The target was the HutD protein of Saccharopolyspora.

Target sequence: MIVVDPEDVEPKPWRNGRGITRELWAEPSGSGAGADFEWRLSLADLGENGPFSRFDGVERIFTPVVGGCFELTVDGRPHRATRYQQVRFPGEAAVAVRGLVEPARVLNLMTVRGRCRGDVQVRRCHGEITWNAGVRSLLLVAGRLAIGAVELPRLGLAVTSGPALSGTAEDALVVEVHVFRGVRLGTG

Starting binder sequence: MEKTKEELYKDAIELAKEIFEDDPELLKEALAQVEKNYKEGKFKAGANSLRIYTGNGVPKISQDYSPR

Predicted starting complex, target first:
């Protein structure tokens, strides 16, 4: 189990200057076919309205974790970005932020289409918890969470390489990152 | 620390208010669903978490059970 503190991750400004991204985790691709990863997590700090980069061959799930009252346009169609609510779109979509009135932070899950699929869920937790093996990562938003002997910092990420995560929570608001092996959609 | 079904119901109401405070229509729907689930006996003592679901514009808050 690895704990990633976003404060220890080098922020990378976007080329347009409208935000920064911290790459928290990249799961290696076993085959090397096209993508360097099977799935990836990043934390984006949104400072201004504007477009996102496109990423071919992935599905994206955006979850606001700080702030989050703004709009995402996905190929011109508006979607409300509300705190702890997921917005899902293909990496090929034209996506832009609108209506940003205060800084926001967004957890971004990318999964390589055909290799795996993902889900992001929010859970308020108490006491001792053992997660299903499909839960590959946990982000602590509020309250207290210890995984094994390690207490997570706020916005800290616990990542497993395989063993199920288990820990103790005190009124913890946790973002669960679920990853499932993909089912090929008819063509191989 | 186990919670009673009444405590879980109260926690679910407070969680719905926290999550959906900026969307009165979704908040109304979430609270109605929490109340319906409580009346139908779907909250049980010993659950260690509440899960938030948002699918197809229909909010849902449900409890999870810890094995053992």

All structures and effects described here came from comparing computationally predicted interfaces, and none was measured.

## Variant 1

The binder received K3Y+S49A+R51M+Y53W, which altered one loop position and three in its first strand. The starting design could not be placed reliably on the target, so its residues had no assignable contacts. Predicted binding was reduced. The variant's placement was also uncertain, leaving the cause open.

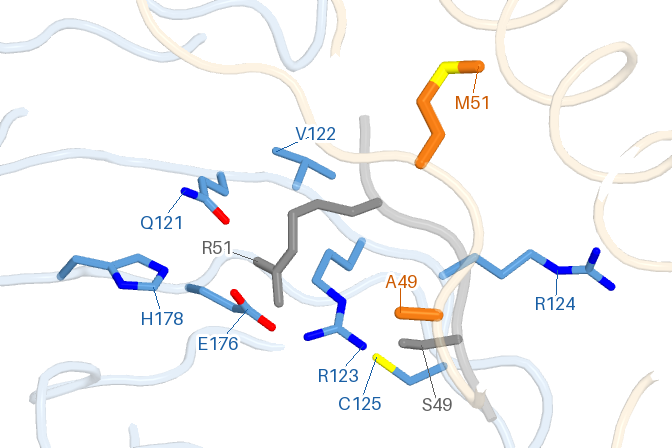
Binder substitutions R51M and S49A are shown with target residues including Q121, R123 and E176 (old side chains gray, new ones orange, target blue). These views use one predicted model apiece and draw its polar contacts as dashes; the text counts only contacts that most of the models share.

## Variant 2

I19D, again made in the starting design, put a carboxylate in the binder's first helix. Predicted affinity decreased. No dependable contacts emerged, but aspartate may have cost both nonpolar packing and helix stability.

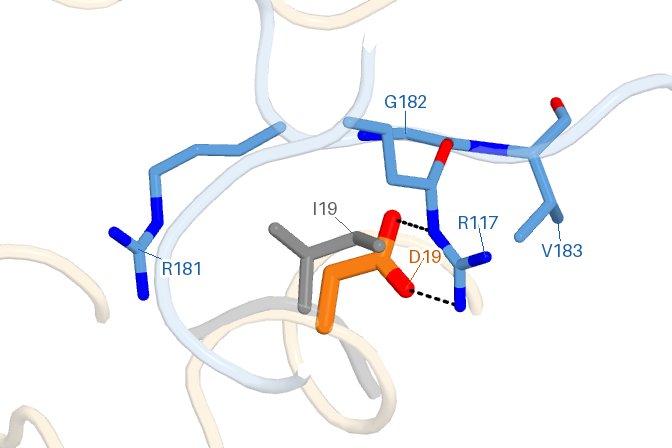
I19D is shown with target R117, R181 and V183, the old binder superimposed on the new pose.

## Variant 3

E18R reversed the charge of the neighboring helix position and was predicted to be deleterious. The complex remained too uncertain to explain why.

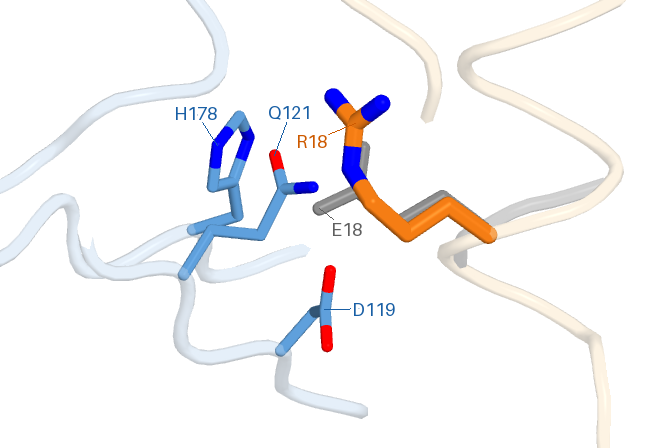
E18R is shown with target D119, Q121 and H178, the old binder superimposed on the new pose.

## Variant 4

E21T+R51K+I52V+D64N removed acidic groups from a binder loop and the second strand, and made conservative changes in the first strand. Predicted binding was essentially unchanged, and the starting design was retained. Lysine preserved the positive charge at position 51, which may have helped make the set tolerable.

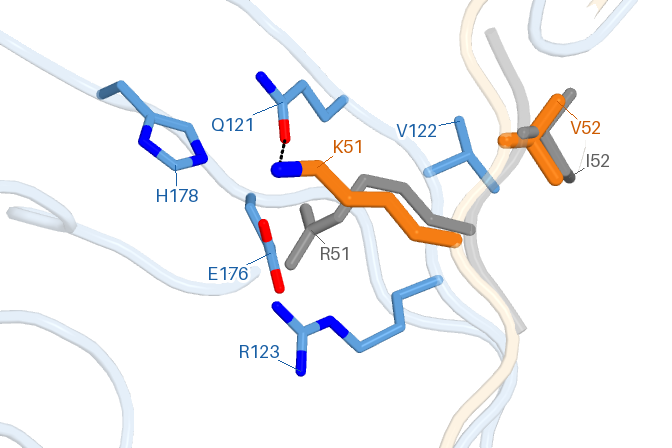
R51K and I52V appear with target Q121, V122, R123 and E176.

## Variant 5

E21K+G41N+L50F+R51F combined two loop substitutions with adjacent aromatic rings in the binder's first strand. By the model, this variant was less likely to bind. It had no well-defined position on the target, and no single substitution could be blamed.

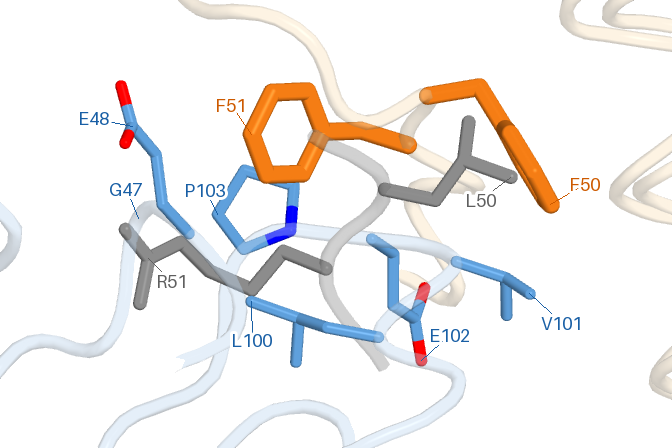
R51F and L50F appear with target E48, L100 and V101, the old binder overlaid on the new pose.

## Variant 6

D11E+I19A+L50W+R51Q altered the binder's first helix and first strand together. Predicted affinity decreased. Alanine, like aspartate earlier, removed nonpolar bulk from position 19, a possible contribution that no reliable contacts could confirm.

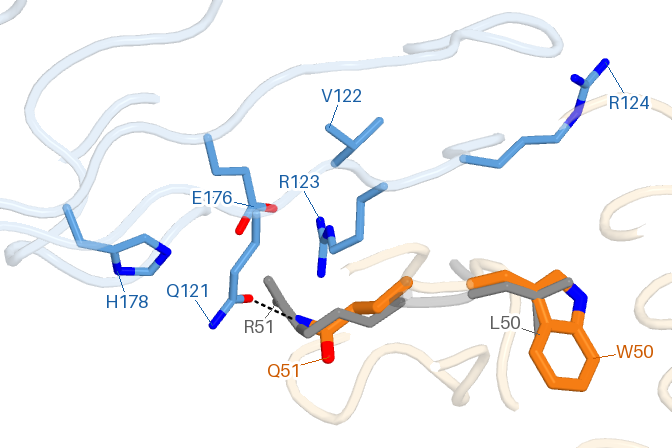
R51Q and L50W are drawn with target V122, R123, R124 and E176.

## Variant 7

S49D exchanged a small hydroxyl side chain in the binder's first strand for a charged one. Predicted binding was reduced. The modelled complex offered no explanation, although aspartate is generally a poor strand former.

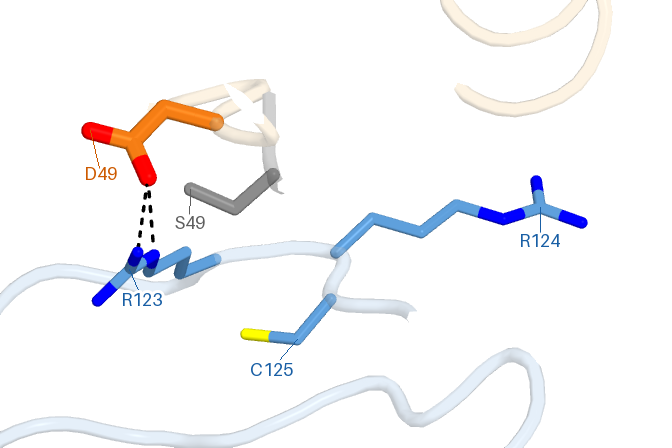
S49D is drawn with target R123, R124 and C125.

## Variant 8

K3E+I19V+E21Q+D64S reversed one binder charge, removed two others and shortened a helix side chain. The combination was predicted to be neutral and was not kept. Placement stayed uncertain, but valine may have preserved the nonpolar character needed at position 19.

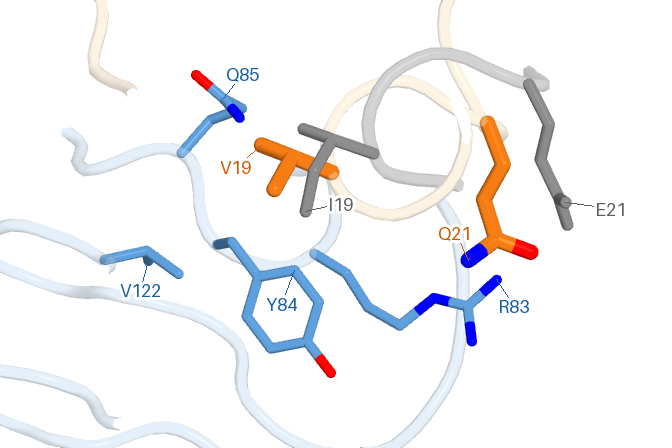
I19V and E21Q are shown with target R83, Y84, Q85 and V122.

## Variant 9

N48M+L50N+R51H+D64E changed three residues in the binder's first strand and one in its second. The set was predicted to be deleterious, with no trustworthy contacts to account for the loss.

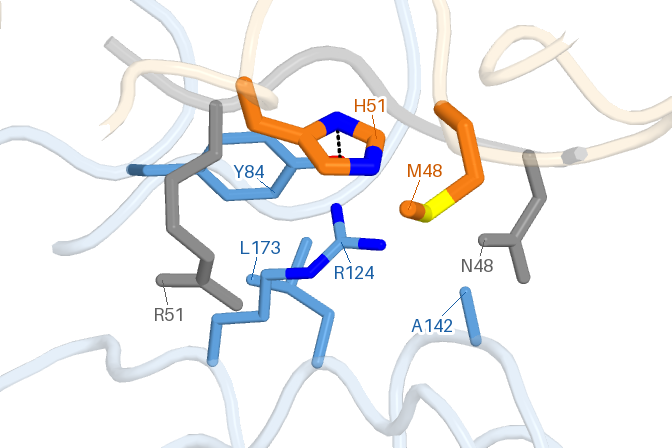
R51H and N48M are shown with target Y84, R124 and L173, the old binder overlaid on the new pose.

## Variant 10

D22E lengthened an acidic side chain in the loop after the binder's first helix. Predicted affinity stayed about the same, so D22 was retained. E22 formed a hydrogen bond to the backbone of target C69, but this polar contact apparently added little.

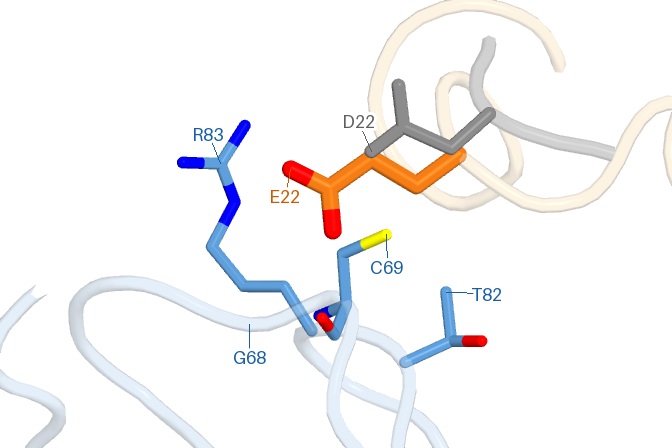
D22E appears with target G68, C69, T82 and R83.

## Variant 11

L26F+N48D+R51A+I52V modified the binder's second helix and first strand. The model rated this variant less likely to bind and gave it no settled placement. Loss of the charge at position 51 may have contributed, but it was not tested alone.

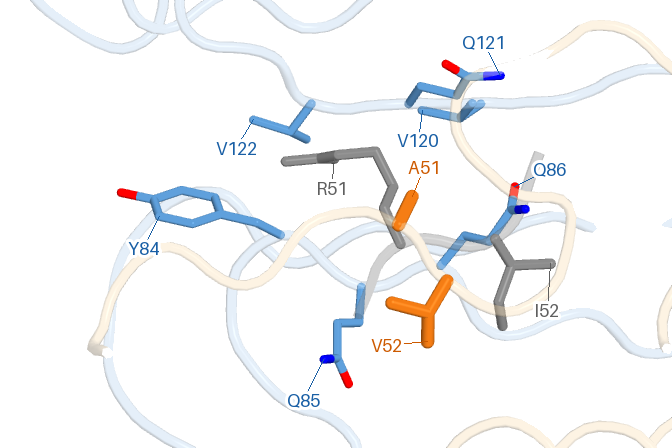
R51A and I52V appear with target Y84, Q85 and V122, the old binder superimposed on the new pose.

## Variant 12

S49L+L50Y+R51F+P67K placed a run of bulky side chains in the binder's first strand and a lysine near its C terminus. Predicted binding was reduced. The interface remained undefined, though the result matched those of the other sets that removed the positive charge at position 51.

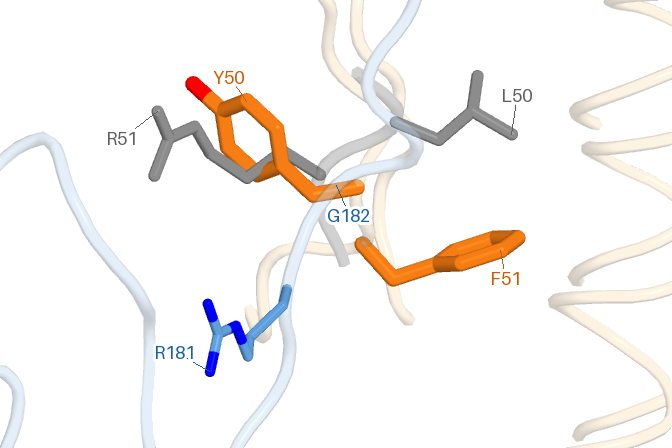
R51F and L50Y are drawn with target R181 and G182, the old binder overlaid on the new pose.

## Variant 13

I52L moved the branch point of a side chain in the binder's first strand. It was predicted to be neutral, leaving the starting sequence as the best design so far. L52 lay against target V122, and their backbones shared a hydrogen bond. Such a bond requires no particular side chain, which may explain the tolerance.

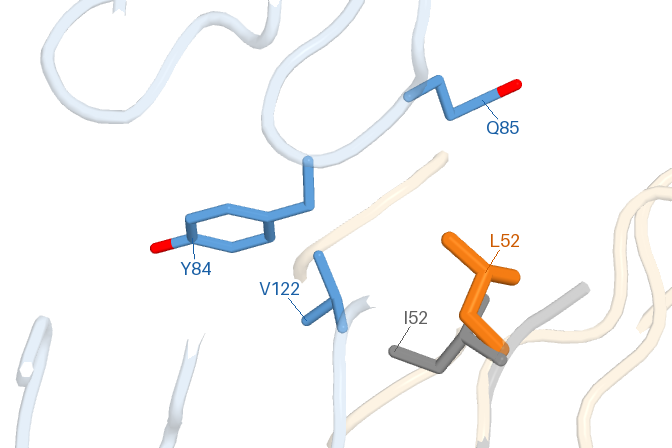
I52L is drawn with target Y84, Q85 and V122.

## Variant 14

D22F replaced the binder's loop aspartate, which had no assignable partner, with an aromatic residue. Predicted affinity increased greatly, and this variant became the best design so far.

F22 rested against target G68 and C69. Glycine leaves the backbone exposed, offering a surface that a flat ring can cover without the cost of desolvating a charge. Glutamate had reached the same region with no clear benefit, so nonpolar packing was the likely source of the gain.

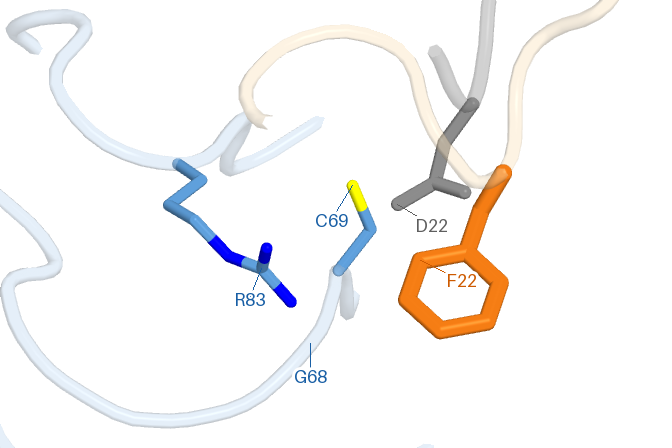
D22F is shown with target G68, C69 and R83.

## Variant 15

Y53E was made with D22F in place. The original tyrosine, in the binder's first strand, only grazed target Q85. Predicted binding was reduced, and Y53 was retained.

E53 found no consistent partner, and contacts shifted elsewhere. Binder M1 lost its backbone hydrogen bond to target H126, and binder D11 lost its packing and salt bridge with target R124. Binder L15 now packed against R124, while the F22 backbone bonded to target R80. The tyrosine may therefore have mattered indirectly, by supporting the strand or the binder's orientation.

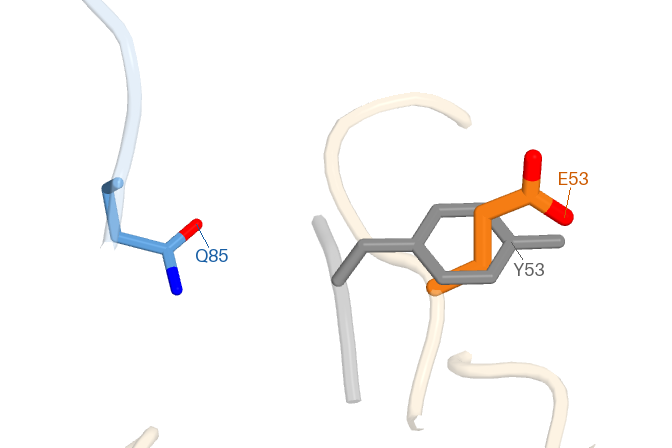
Y53E is shown with target Q85.

## Variant 16

E18R+F22W+I52L+R68V was also built on the D22F design. There, binder E18 made a backbone hydrogen bond to target R83 and both packed against and hydrogen-bonded to target Y84. Binder F22 covered target G68 and C69, I52 made a backbone hydrogen bond to target Q85, and the terminal R68 brushed target E128.

Predicted affinity decreased sharply, and the set was discarded. The binder could no longer be placed reliably. Tryptophan may have been too large for the F22 site, and R18 may have been repelled by the target's arginines. In the starting design, E18R alone had been unfavorable and I52L neutral, but the effects could not be separated here.

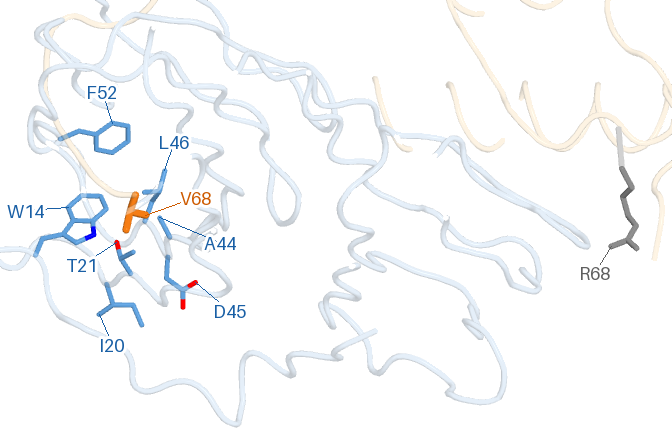
R68V appears with target W14, I20, L46 and F52, the variant superimposed on the earlier design's pose.

## Variant 17

L15F+E18Q+L50M+S66P was introduced into the D22F design. In the binder's first helix, L15 lightly contacted target R124 and L173, while E18 engaged target R83 and Y84. Binder L50 paired its backbone with that of target R124, and the loop residue S66 just reached target I129. Predicted binding was improved, and all four substitutions were kept.

F15 packed against target R124 and L173. Q18 changed partners, hydrogen-bonding to R124 and resting on L173. M50 kept the backbone pairing and added packing against R124, whereas P66 made no persistent contact. Elsewhere, binder E14 and I19 gained packing against target R124 and V122, respectively, and the F22 backbone bonded to target R80. Binder M1, F20 and R51 lost their respective hydrogen bond to target H126, packing on T82 and packing on Q121.

The gain plausibly came from enclosing target R124, whose long chain and flat charged tip suit nonpolar, aromatic and hydrogen-bonding partners. No substitution could be credited individually.

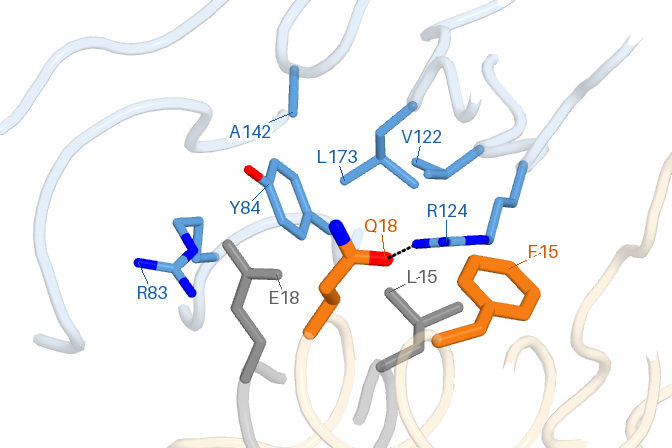
E18Q and L15F appear with target R83, Y84, R124 and L173.

## What the predictions favored

The best design overall carried L15F+E18Q+D22F+L50M+S66P. Its interface was modelled with confidence, and its predicted binding was greatly improved over the start.

Final binder sequence: MEKTKEELYKDAIEFAKQIFEFDPELLKEALAQVEKNYKEGKFKAGANSMRIYTGNGVPKISQDYPPR

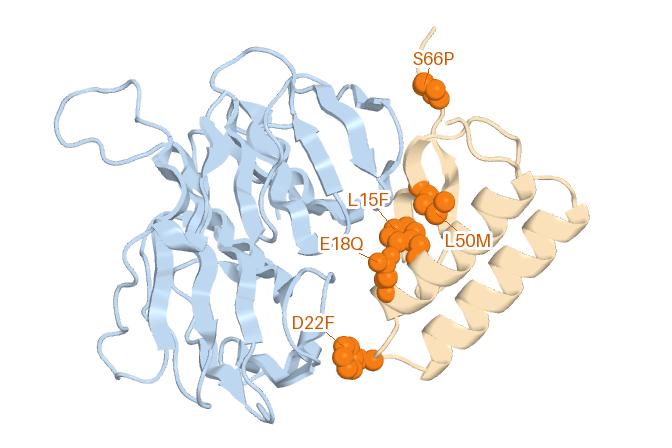
The final complex is shown with the target pale blue, the binder pale orange and the substituted side chains as orange spheres.

The predictions most clearly favored phenylalanine at binder position 22, which in the final complex covered target G67, G68, C69 and R83. As a group, they also favored an aromatic ring at 15, a neutral amide at 18 and a flexible nonpolar chain at 50, all gathered around target R124. Binder I19 lay against target Y84 and V122, consistent with a preference for a branched nonpolar residue there.

The binder's first strand supplied backbone pairing, through N48 with target H126 and M50 with target R124, while the small S49 hydrogen-bonded to target R123. Binder R51 formed a salt bridge with target E176, suggesting a need for positive charge despite the nearby target R123, although position 51 was never varied alone. Further salt bridges joined binder K3, D11, E21 and D64 to target D171, R124, R83 and R123, respectively, but their individual value was not established.

The predictions disfavored aspartate at binder positions 19 and 49, glutamate at 53 and arginine at 18, with weaker evidence against tryptophan at 22. Overall, they favored a phenylalanine on the target's glycine loop, close packing around its R124 and an intact binder strand paired alongside.